The target is the signal transduction protein PmrD domain-containing protein from Citrobacter, possibly a single domain of it.

Target sequence: MEWHVKKSCCLKKTGKIYIVICDSGGSLKMLAEAQTSERVNVGDLLSPLKDALYCINLDTSRVIKIIDARQYHCDDWQRLLHLSEGK

Starting nanobody, numbered sequentially along the chain: EVQLVESGGGLVQAGGSLRLSCAASGFPVRDYIMGWYRQAPGKQRVVVASIDVNGKTNYPDSVKGRFTISRDNAKNTVYLQMNSLKPEDTAVYYCAKILPFDANDPSHWGQGTQVTVSS

Computed backbone of the complex, before any changes:
Amino acid sequence: MEWHVKKSCCLKKTGKIYIVICDSGGSLKMLAEAQTSERVNVGDLLSPLKDALYCINLDTSRVIKIIDARQYHCDDWQRLLHLSEGK
Amino acid sequence: EVQLVESGGGLVQAGGSLRLSCAASGFPVRDYIMGWYRQAPGKQRVVVASIDVNGKTNYPDSVKGRFTISRDNAKNTVYLQMNSLKPEDTAVYYCAKILPFDANDPSHWGQGTQVTVSS
């Protein structure tokens, strides 16, 4: 299943990366914690690799791991944005 | 911390019914894809029911029509209703929090509950 990145932030205090992703079919919108050394931008495509990893924009050298994913709620995202602004 | 505690297993005659419960803590079950898995002796764990964040359920053909997954958000609990049980349903049953990208690699498991179906 492929996913499109709709929002991205990094928490300055912890360095954790959070993204809002939608499946290509449009039925699922998820808030995910991600682990990667790559920059993740709005509009990026996440395509599945072997062993539950994803590559970014079909580039197999740019890899991202999704650690957790839950249903997107605007309040949860606003809370993360508040934390990323220096809390 | 994420915890999942299964209960409701036991010994039942073929054709009987059981209802398994999975009490979750550390996360709200409504916001996650949840599933039930089973593992028979000497076999790998396999999914027997899943429920997504929109409430859509999925079952393999071997249990479709006999098993029903549901959740109760007020109790933060996931259920598996098992009807028309067969000896081949004998297994340890596990509740799991599933990552949306790989239903075969859940992020967290419970301890399991034994279900034994006698002929």
């Amino acid at each position: 299943m492929e996913w499109h990145v709709k929002k991205s932030c990094c928490l300055k205090k912890t360095g954790k990366i959070y993204i809002v992703i939608c499946d290509s079919g449009g039925s699922l919108k998820m808030l995910a914690e991600a682990q990667t050394s790559e920059r993740v931008n709005v509009g990026d495509l996440l395509s599945p690799l072997k062993d539950a990893l994803y590559c970014i924009n079909l580039d197999t050298s740019r890899v991202i791991k999704i650690i957790d994913a839950r249903q997107y709620h605007c309040d949860d995202w606003q809370r993360l944005l508040h934390l990323s602004e220096g809390k | 911390e994420v915890q999942l505690v299964e209960s409701g297993g036991g010994l039942v005659q073929a054709g009987g019914s059981l209802r398994l419960s999975c009490a979750a803590s550390g996360f709200p079950v409504r916001d996650y894809i949840m599933g039930w898995y089973r593992q028979a002796p000497g076999k790998q764990r396999v999914v027997v029911a899943s429920i997504d964040v929109n409430g859509k359920t999925n079952y393999p053909d071997s249990v479709k029509g006999r098993f029903t997954i549901s959740r109760d958000n007020a109790k933060n609990t996931v259920y598996l209703q098992m009807n028309s049980l067969k000896p081949e349903d004998t297994a340890v049953y596990y509740c799991a929090k599933i990552l949306p990208f790989d239903a075969n690699d859940p992020s967290h498991w419970g301890q399991g509950t034994q279900v034994t179906v006698s002929s």

All structures and binding changes described here are computed predictions, not laboratory observations.

What happens when the binder takes V53P in CDR2 and I98K in CDR3?

Predicted affinity rises, and this variant becomes the working design. Val53 rests against the target's Met30 and Gln71, whereas Pro53 meets Leu28 and Gln71. The binder's Asp52 also reaches Leu28, although its Tyr32 loses a hydrogen bond to target Asp68. Position 98 makes no lasting contact either way, but neither replacement can be credited alone.

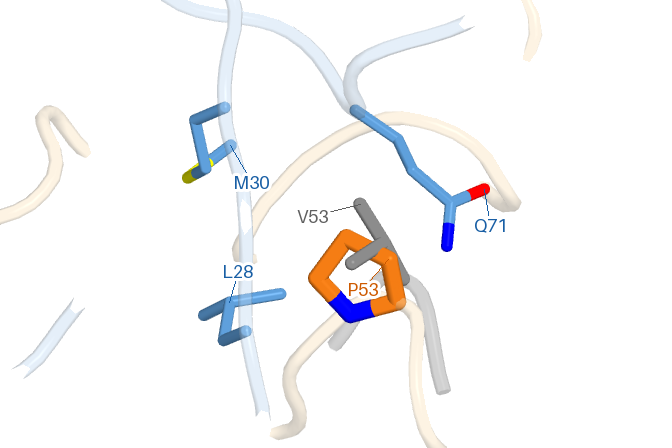
V53P beside target Leu28, Met30 and Gln71, with the old side chain gray, the new one orange and target residues blue. Each close-up shows one of several predicted models, with close polar atoms joined by dashes; the text goes by what most predictions agree on, which may be fewer bonds.

How does L99G in CDR3 fare?

It ranks worse and is dropped. Leu99 lies against the target's Asp68, a contact glycine cannot keep. Removing the side chain probably leaves a gap and may also loosen the loop.

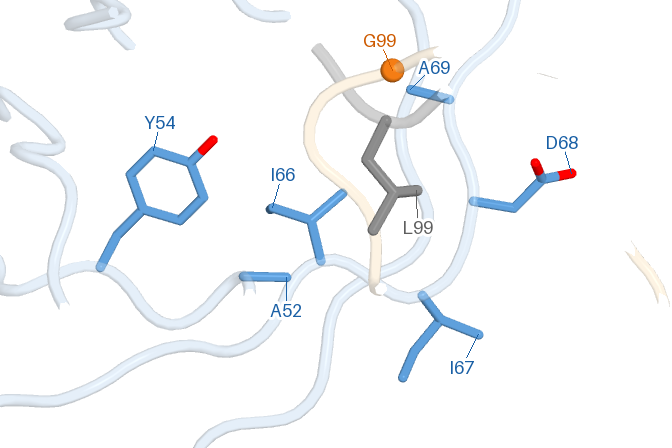
L99G near target Ile66, Ile67, Asp68 and Ala69.

What is the effect of I33A in CDR1 together with F101W in CDR3?

The predicted effect is negative, so neither is kept. Ala33 gives up the contact Ile33 has with target Met30. Phe101 touches target Trp3, Pro48 and Tyr54, while the bulkier tryptophan retains only Trp3. Either loss of nonpolar contact could be responsible.

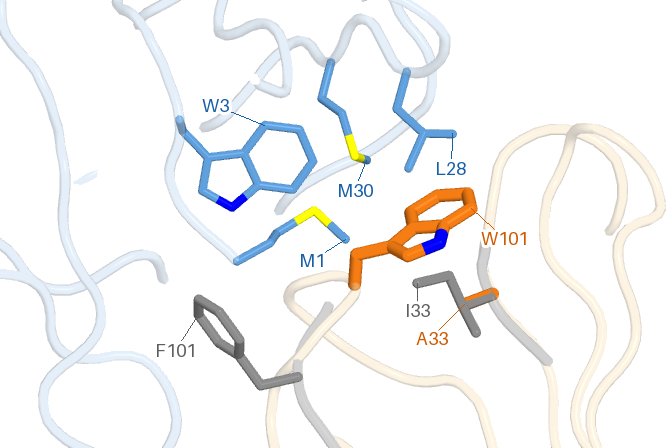
I33A and F101W near target Trp3 and Met30, with the old binder laid onto the new pose.

Where does Y32W in CDR1 rank?

It ranks far worse, and Tyr32 stays. Tyrosine sits against the target's Ala69 and Arg70, and tryptophan keeps both while adding Asp68. These contacts do not explain the drop, but they show that touching more of the target need not improve a design.

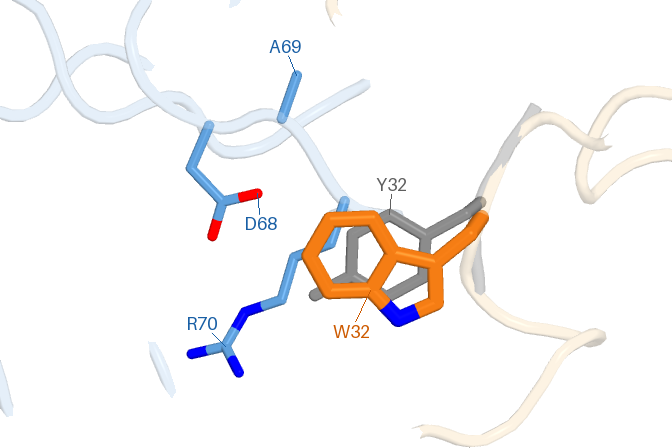
Y32W beside target Asp68, Ala69 and Arg70.

What does L99D do?

Predicted affinity falls sharply, so leucine remains. Where Leu99 leans on target Asp68, aspartate only grazes the stretch from Ile67 to Ala69, and the binder's Pro100 loses touch with target Trp3. Repulsion between the new carboxylate and Asp68 may be why this costs more than glycine does.

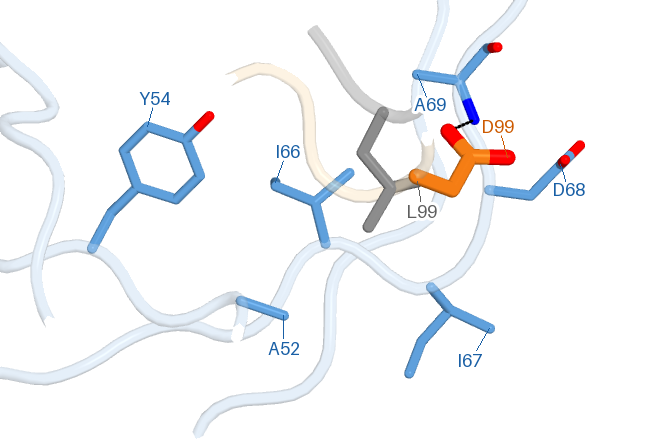
L99D near target Ile67, Asp68 and Ala69.

How do D31W and Y32V perform together in CDR1?

They come out far behind in the prediction and are discarded. In the working design, Asp31 forms a backbone-to-backbone hydrogen bond with target Gln71 and also bonds to His73, while Tyr32 covers target Ala69 and Arg70. The variant cannot be placed reliably on the target, so its contacts are unknown.

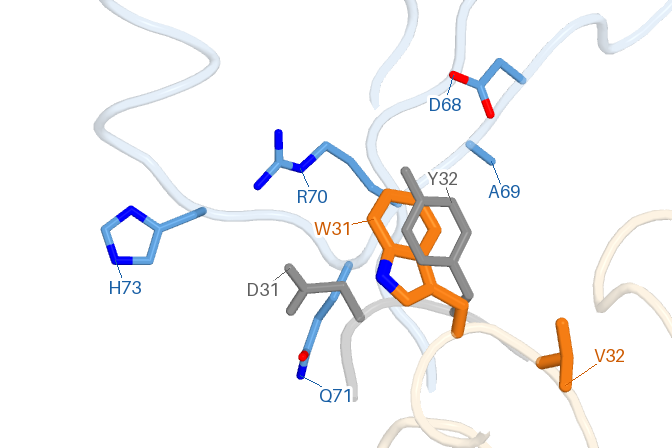
D31W and Y32V with target Ala69, Arg70, Gln71 and His73.

Does I33Y change the ranking?

The ranking stays about the same, and Ile33 is retained. Tyrosine preserves the contact with target Met30 and extends to Leu28. This nonpolar patch seems to have room for a larger side chain without rewarding it.

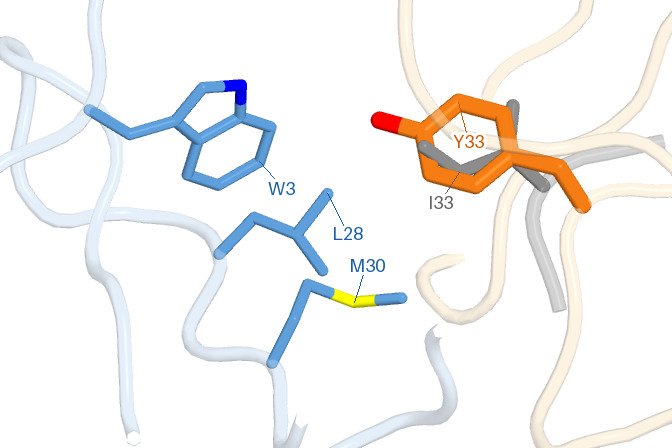
I33Y beside target Trp3, Leu28 and Met30.

What follows from D52N in CDR2?

Predicted affinity is essentially unchanged, so Asp52 stays. Aspartate and asparagine are similar in shape and both touch target Leu28, which suggests that the negative charge matters little here.

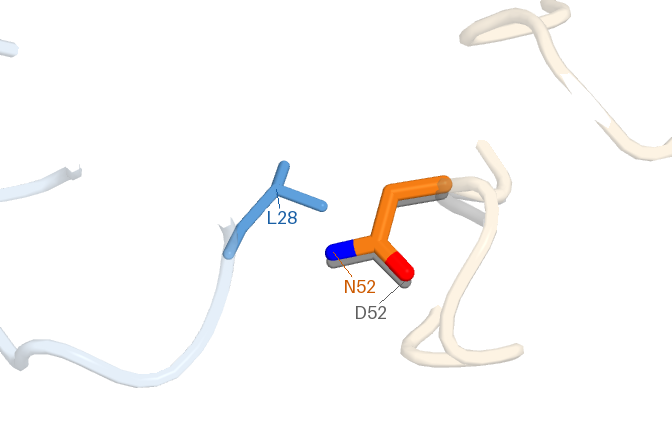
D52N next to target Leu28.

How does D105I in CDR3 compare with the working design?

It comes out ahead in the prediction and is carried forward with Pro53 and Lys98. Asp105 lies against the target's Asp51, bringing like charges together. Isoleucine keeps the contact without the charge, so relief of repulsion is the likely reason.

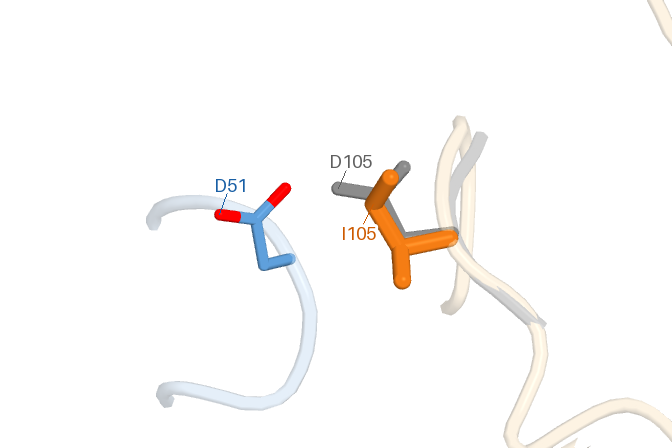
D105I next to target Asp51.

What does the step to Y32L bring?

It lowers predicted affinity and is set aside. In the current working design, Tyr32 again hydrogen-bonds to target Asp68 while touching Ala69 and Arg70. Leucine, with neither ring nor hydroxyl, holds on to Arg70 alone. Since tryptophan also ranks worse, the site appears to suit tyrosine's particular shape and polarity.

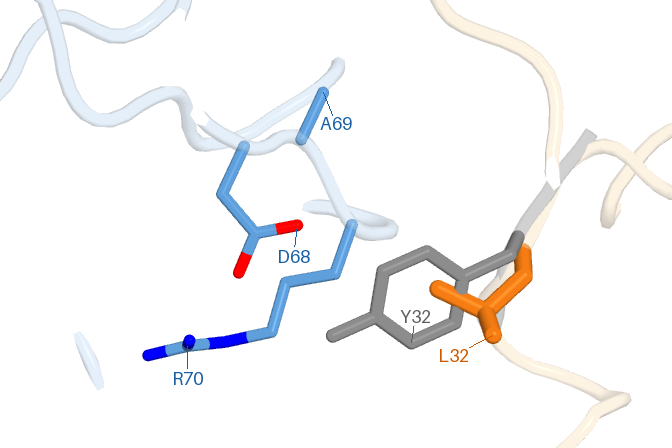
Y32L beside target Asp68, Ala69 and Arg70.

How does the binder respond to P53E?

The predicted effect is strongly negative, and proline is kept. Pro53 fits against target Leu28 and Gln71, but the glutamate variant yields no dependable pose to compare. A charge may be unwelcome beside the nonpolar leucine, or the loop may miss proline's rigidity.

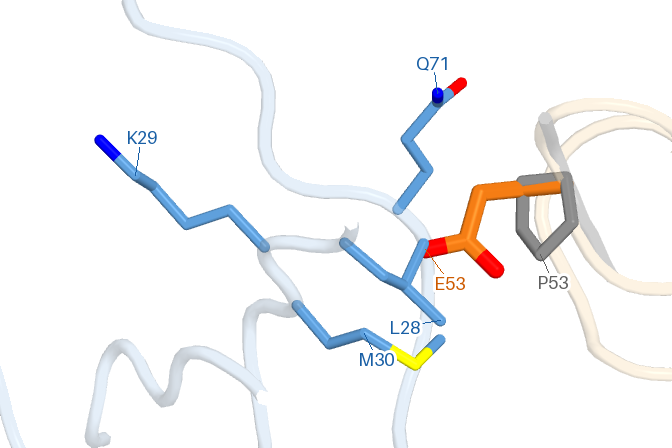
P53E near target Leu28, Met30 and Gln71, with the variant laid onto the earlier design's pose.

What comes of pairing L99H with F101L?

The pair ranks far worse and is not adopted. Leu99 touches target Ala52, Ile66 and Asp68, while histidine loses Ala52 and hydrogen-bonds to the backbone of Ile67. Phe101 spans target Met1, Glu2, Trp3, Pro48 and Tyr54, whereas leucine keeps Trp3 and shifts to Ile21, Met30 and Ala69.

Meanwhile, the binder's Ile33 loses target Met30, and its Pro100 loses target Trp3 and Ile21. Leu101 may be displacing these residues, though the two replacements cannot be judged separately.

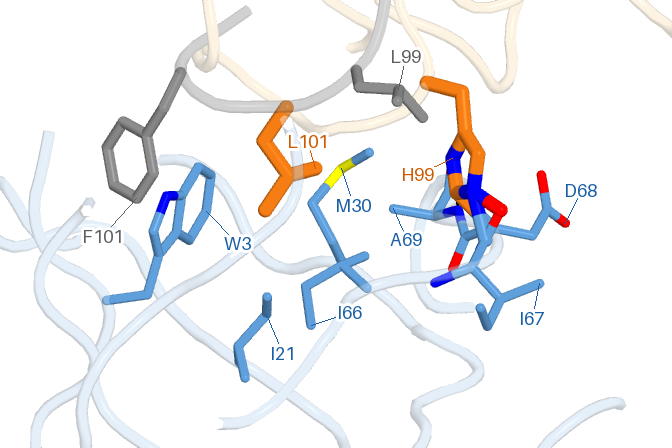
L99H and F101L near target Trp3, Ile21, Met30 and Ile67, with the old binder laid onto the new pose.

Which way, if any, does D102I in CDR3 move the prediction?

Predicted affinity falls, so Asp102 remains. Neither side chain holds a consistent contact with the target. The binder's Pro100 does slip away from target Ile21, hinting at a change in loop shape, but the cause is uncertain.

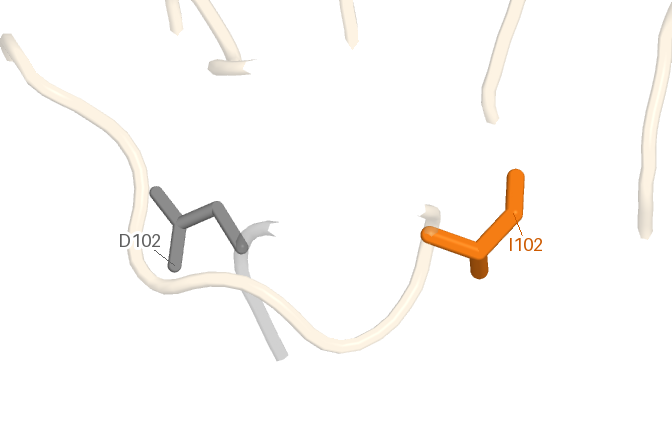
D102I with the old binder laid onto the new pose and no target residue close enough to draw.

What is the result of N54G in CDR2?

It comes out behind in the prediction and is left out. Asn54 hydrogen-bonds to the backbone of target Ser27, and glycine has no side chain to do so. That loss probably contributes, although CDR3 also sheds contacts with target Ile21, Asp51 and Ile66.

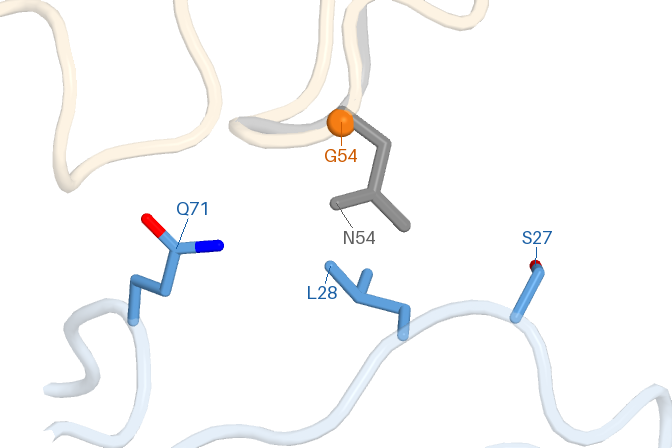
N54G near target Ser27, Leu28 and Gln71.

How does P106V in CDR3 turn out?

Predicted affinity falls steeply, and Pro106 is retained. Neither residue steadily touches the target, yet with valine the binder's Leu99 loses target Ile66 and its Pro100 loses target Trp3 and Ile21. Proline's constrained backbone may hold the loop in a shape that presents those residues.

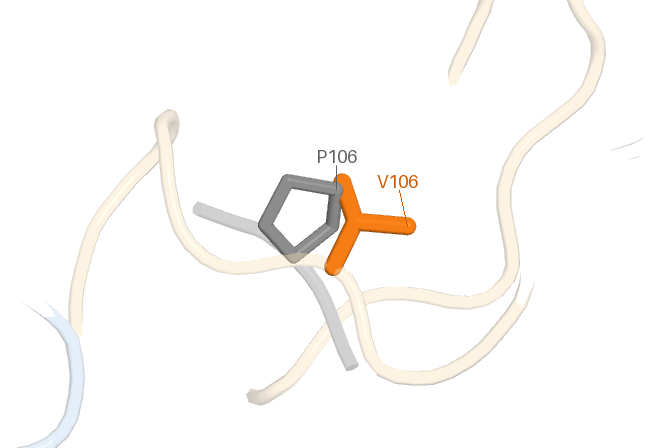
P106V, with no target residue near enough to be shown.

What about P100L in the same loop?

The predicted effect is positive, and Leu100 joins the working design. Proline touches target Trp3, Ile21 and Ala69, and leucine keeps these while reaching Tyr54 and Ile66, probably filling this hydrophobic patch more completely. The neighbors adjust too: binder Phe101 leaves target Pro48 and Tyr54, while binder Asp102 now meets Pro48 and hydrogen-bonds to Tyr54.

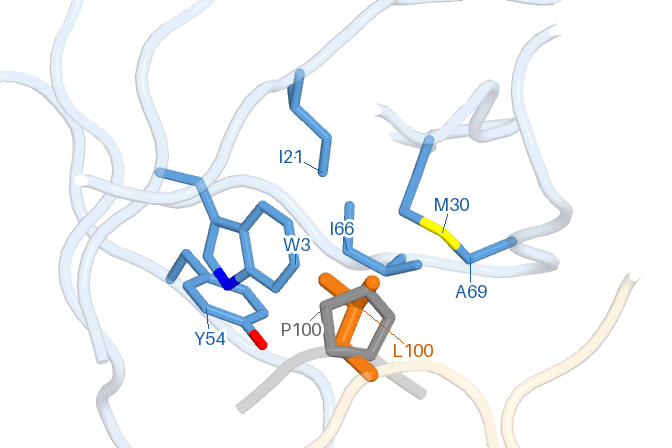
P100L among target Trp3, Ile21, Tyr54, Ile66 and Ala69.

Where does the combination of D31T and Y32V land?

It ranks worse, leaving the working design as it is. Thr31 preserves the backbone hydrogen bond with target Gln71, but lacks aspartate's bond to His73 and the salt bridge that Asp31 now makes with target Arg70. Val32 touches Arg70 but no longer target Ala69. Either replacement, or both, could account for the decline.

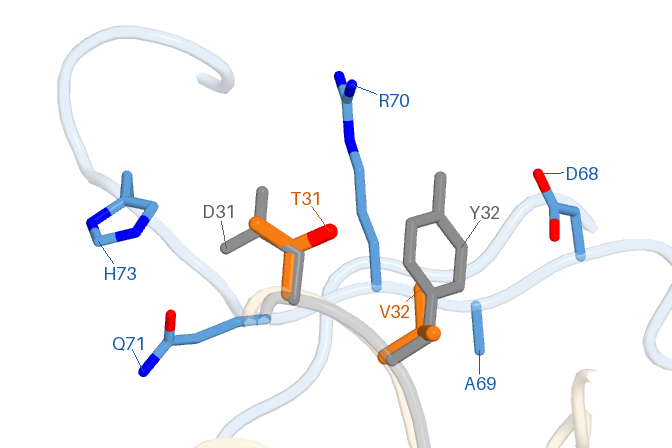
D31T and Y32V beside target Ala69, Arg70, Gln71 and His73.

What does L100S do to predicted affinity?

It lowers it, so leucine stays. Serine hydrogen-bonds to target Tyr54 but gives up leucine's broad contact with the patch around Trp3, Ile21 and Ile66, and the binder's Asp102 loses its own bond to Tyr54. A small polar group seems a poor trade for nonpolar bulk here.

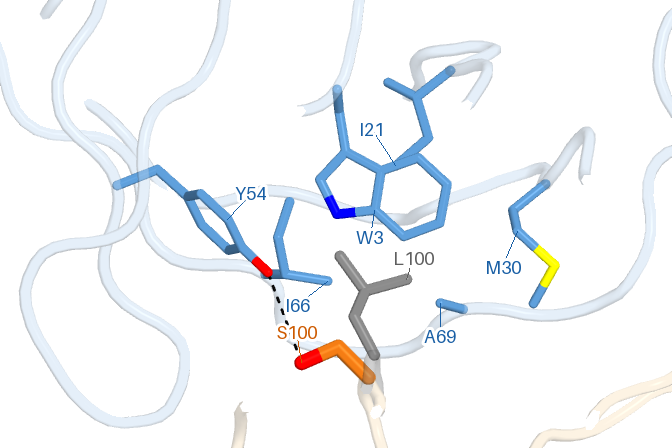
L100S among target Trp3, Ile21, Tyr54 and Ile66.

How does a step combining K97A and L100D in CDR3 fare?

It comes out far behind in the prediction and is not kept. Alanine cannot form Lys97's salt bridge with target Asp68, and aspartate puts a charge where Leu100 meets the hydrophobic patch. Both are plausible costs, but the variant's placement is too uncertain to show new contacts, and their shares are unknown.

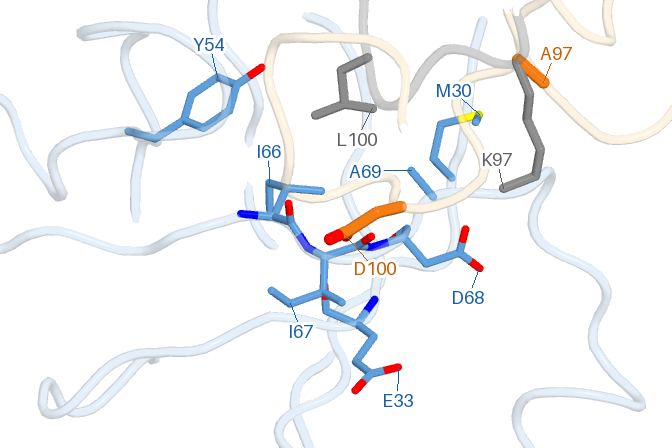
K97A and L100D near target Tyr54, Ile66 and Asp68, with the variant laid onto the earlier design's pose.

The best design of the series carries V53P, I98K, P100L and D105I. It ranks far better than the start, and its interface is predicted with moderate confidence.

Final sequence: EVQLVESGGGLVQAGGSLRLSCAASGFPVRDYIMGWYRQAPGKQRVVVASIDPNGKTNYPDSVKGRFTISRDNAKNTVYLQMNSLKPEDTAVYYCAKKLLFDANIPSHWGQGTQVTVSS

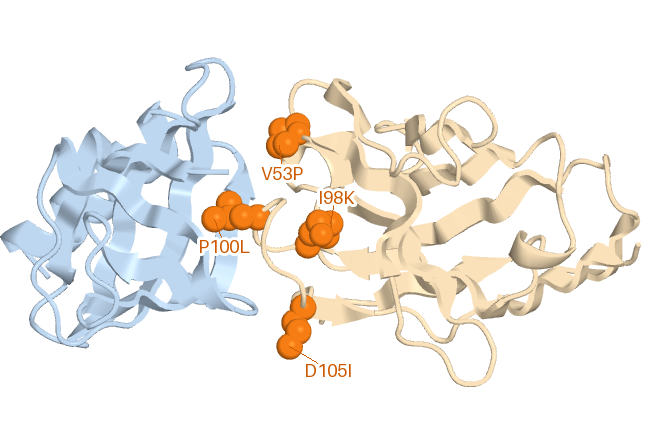
The whole final complex, with the target pale blue, the binder pale orange and side chains that differ from the start as orange spheres.

Against this target, the predictions favor a nonpolar center with polar contacts around it. In CDR3, that means a hydrophobic side chain such as Leu100 against target Trp3, Ile21, Tyr54, Ile66 and Ala69, with Leu99 alongside. Lys97 pairs with target Asp68, and an uncharged residue such as Ile105 is preferred beside target Asp51.

In CDR1, they favor Asp31 facing target Arg70, Gln71 and His73, tyrosine at 32, and isoleucine or tyrosine at 33 over target Met30. In CDR2, Pro53 lies against target Leu28 and Met30, Asn54 bonds to the backbone of target Ser27, and position 52 accepts aspartate or asparagine.

The predictions disfavor acidic residues at binder positions 53, 99 and 105, small polar residues at 100, glycine at 54 or 99, and tryptophan or leucine at 32. They also argue for keeping Asp102 and Pro106, since replacing a residue can be costly even when it has no steady contact with the target.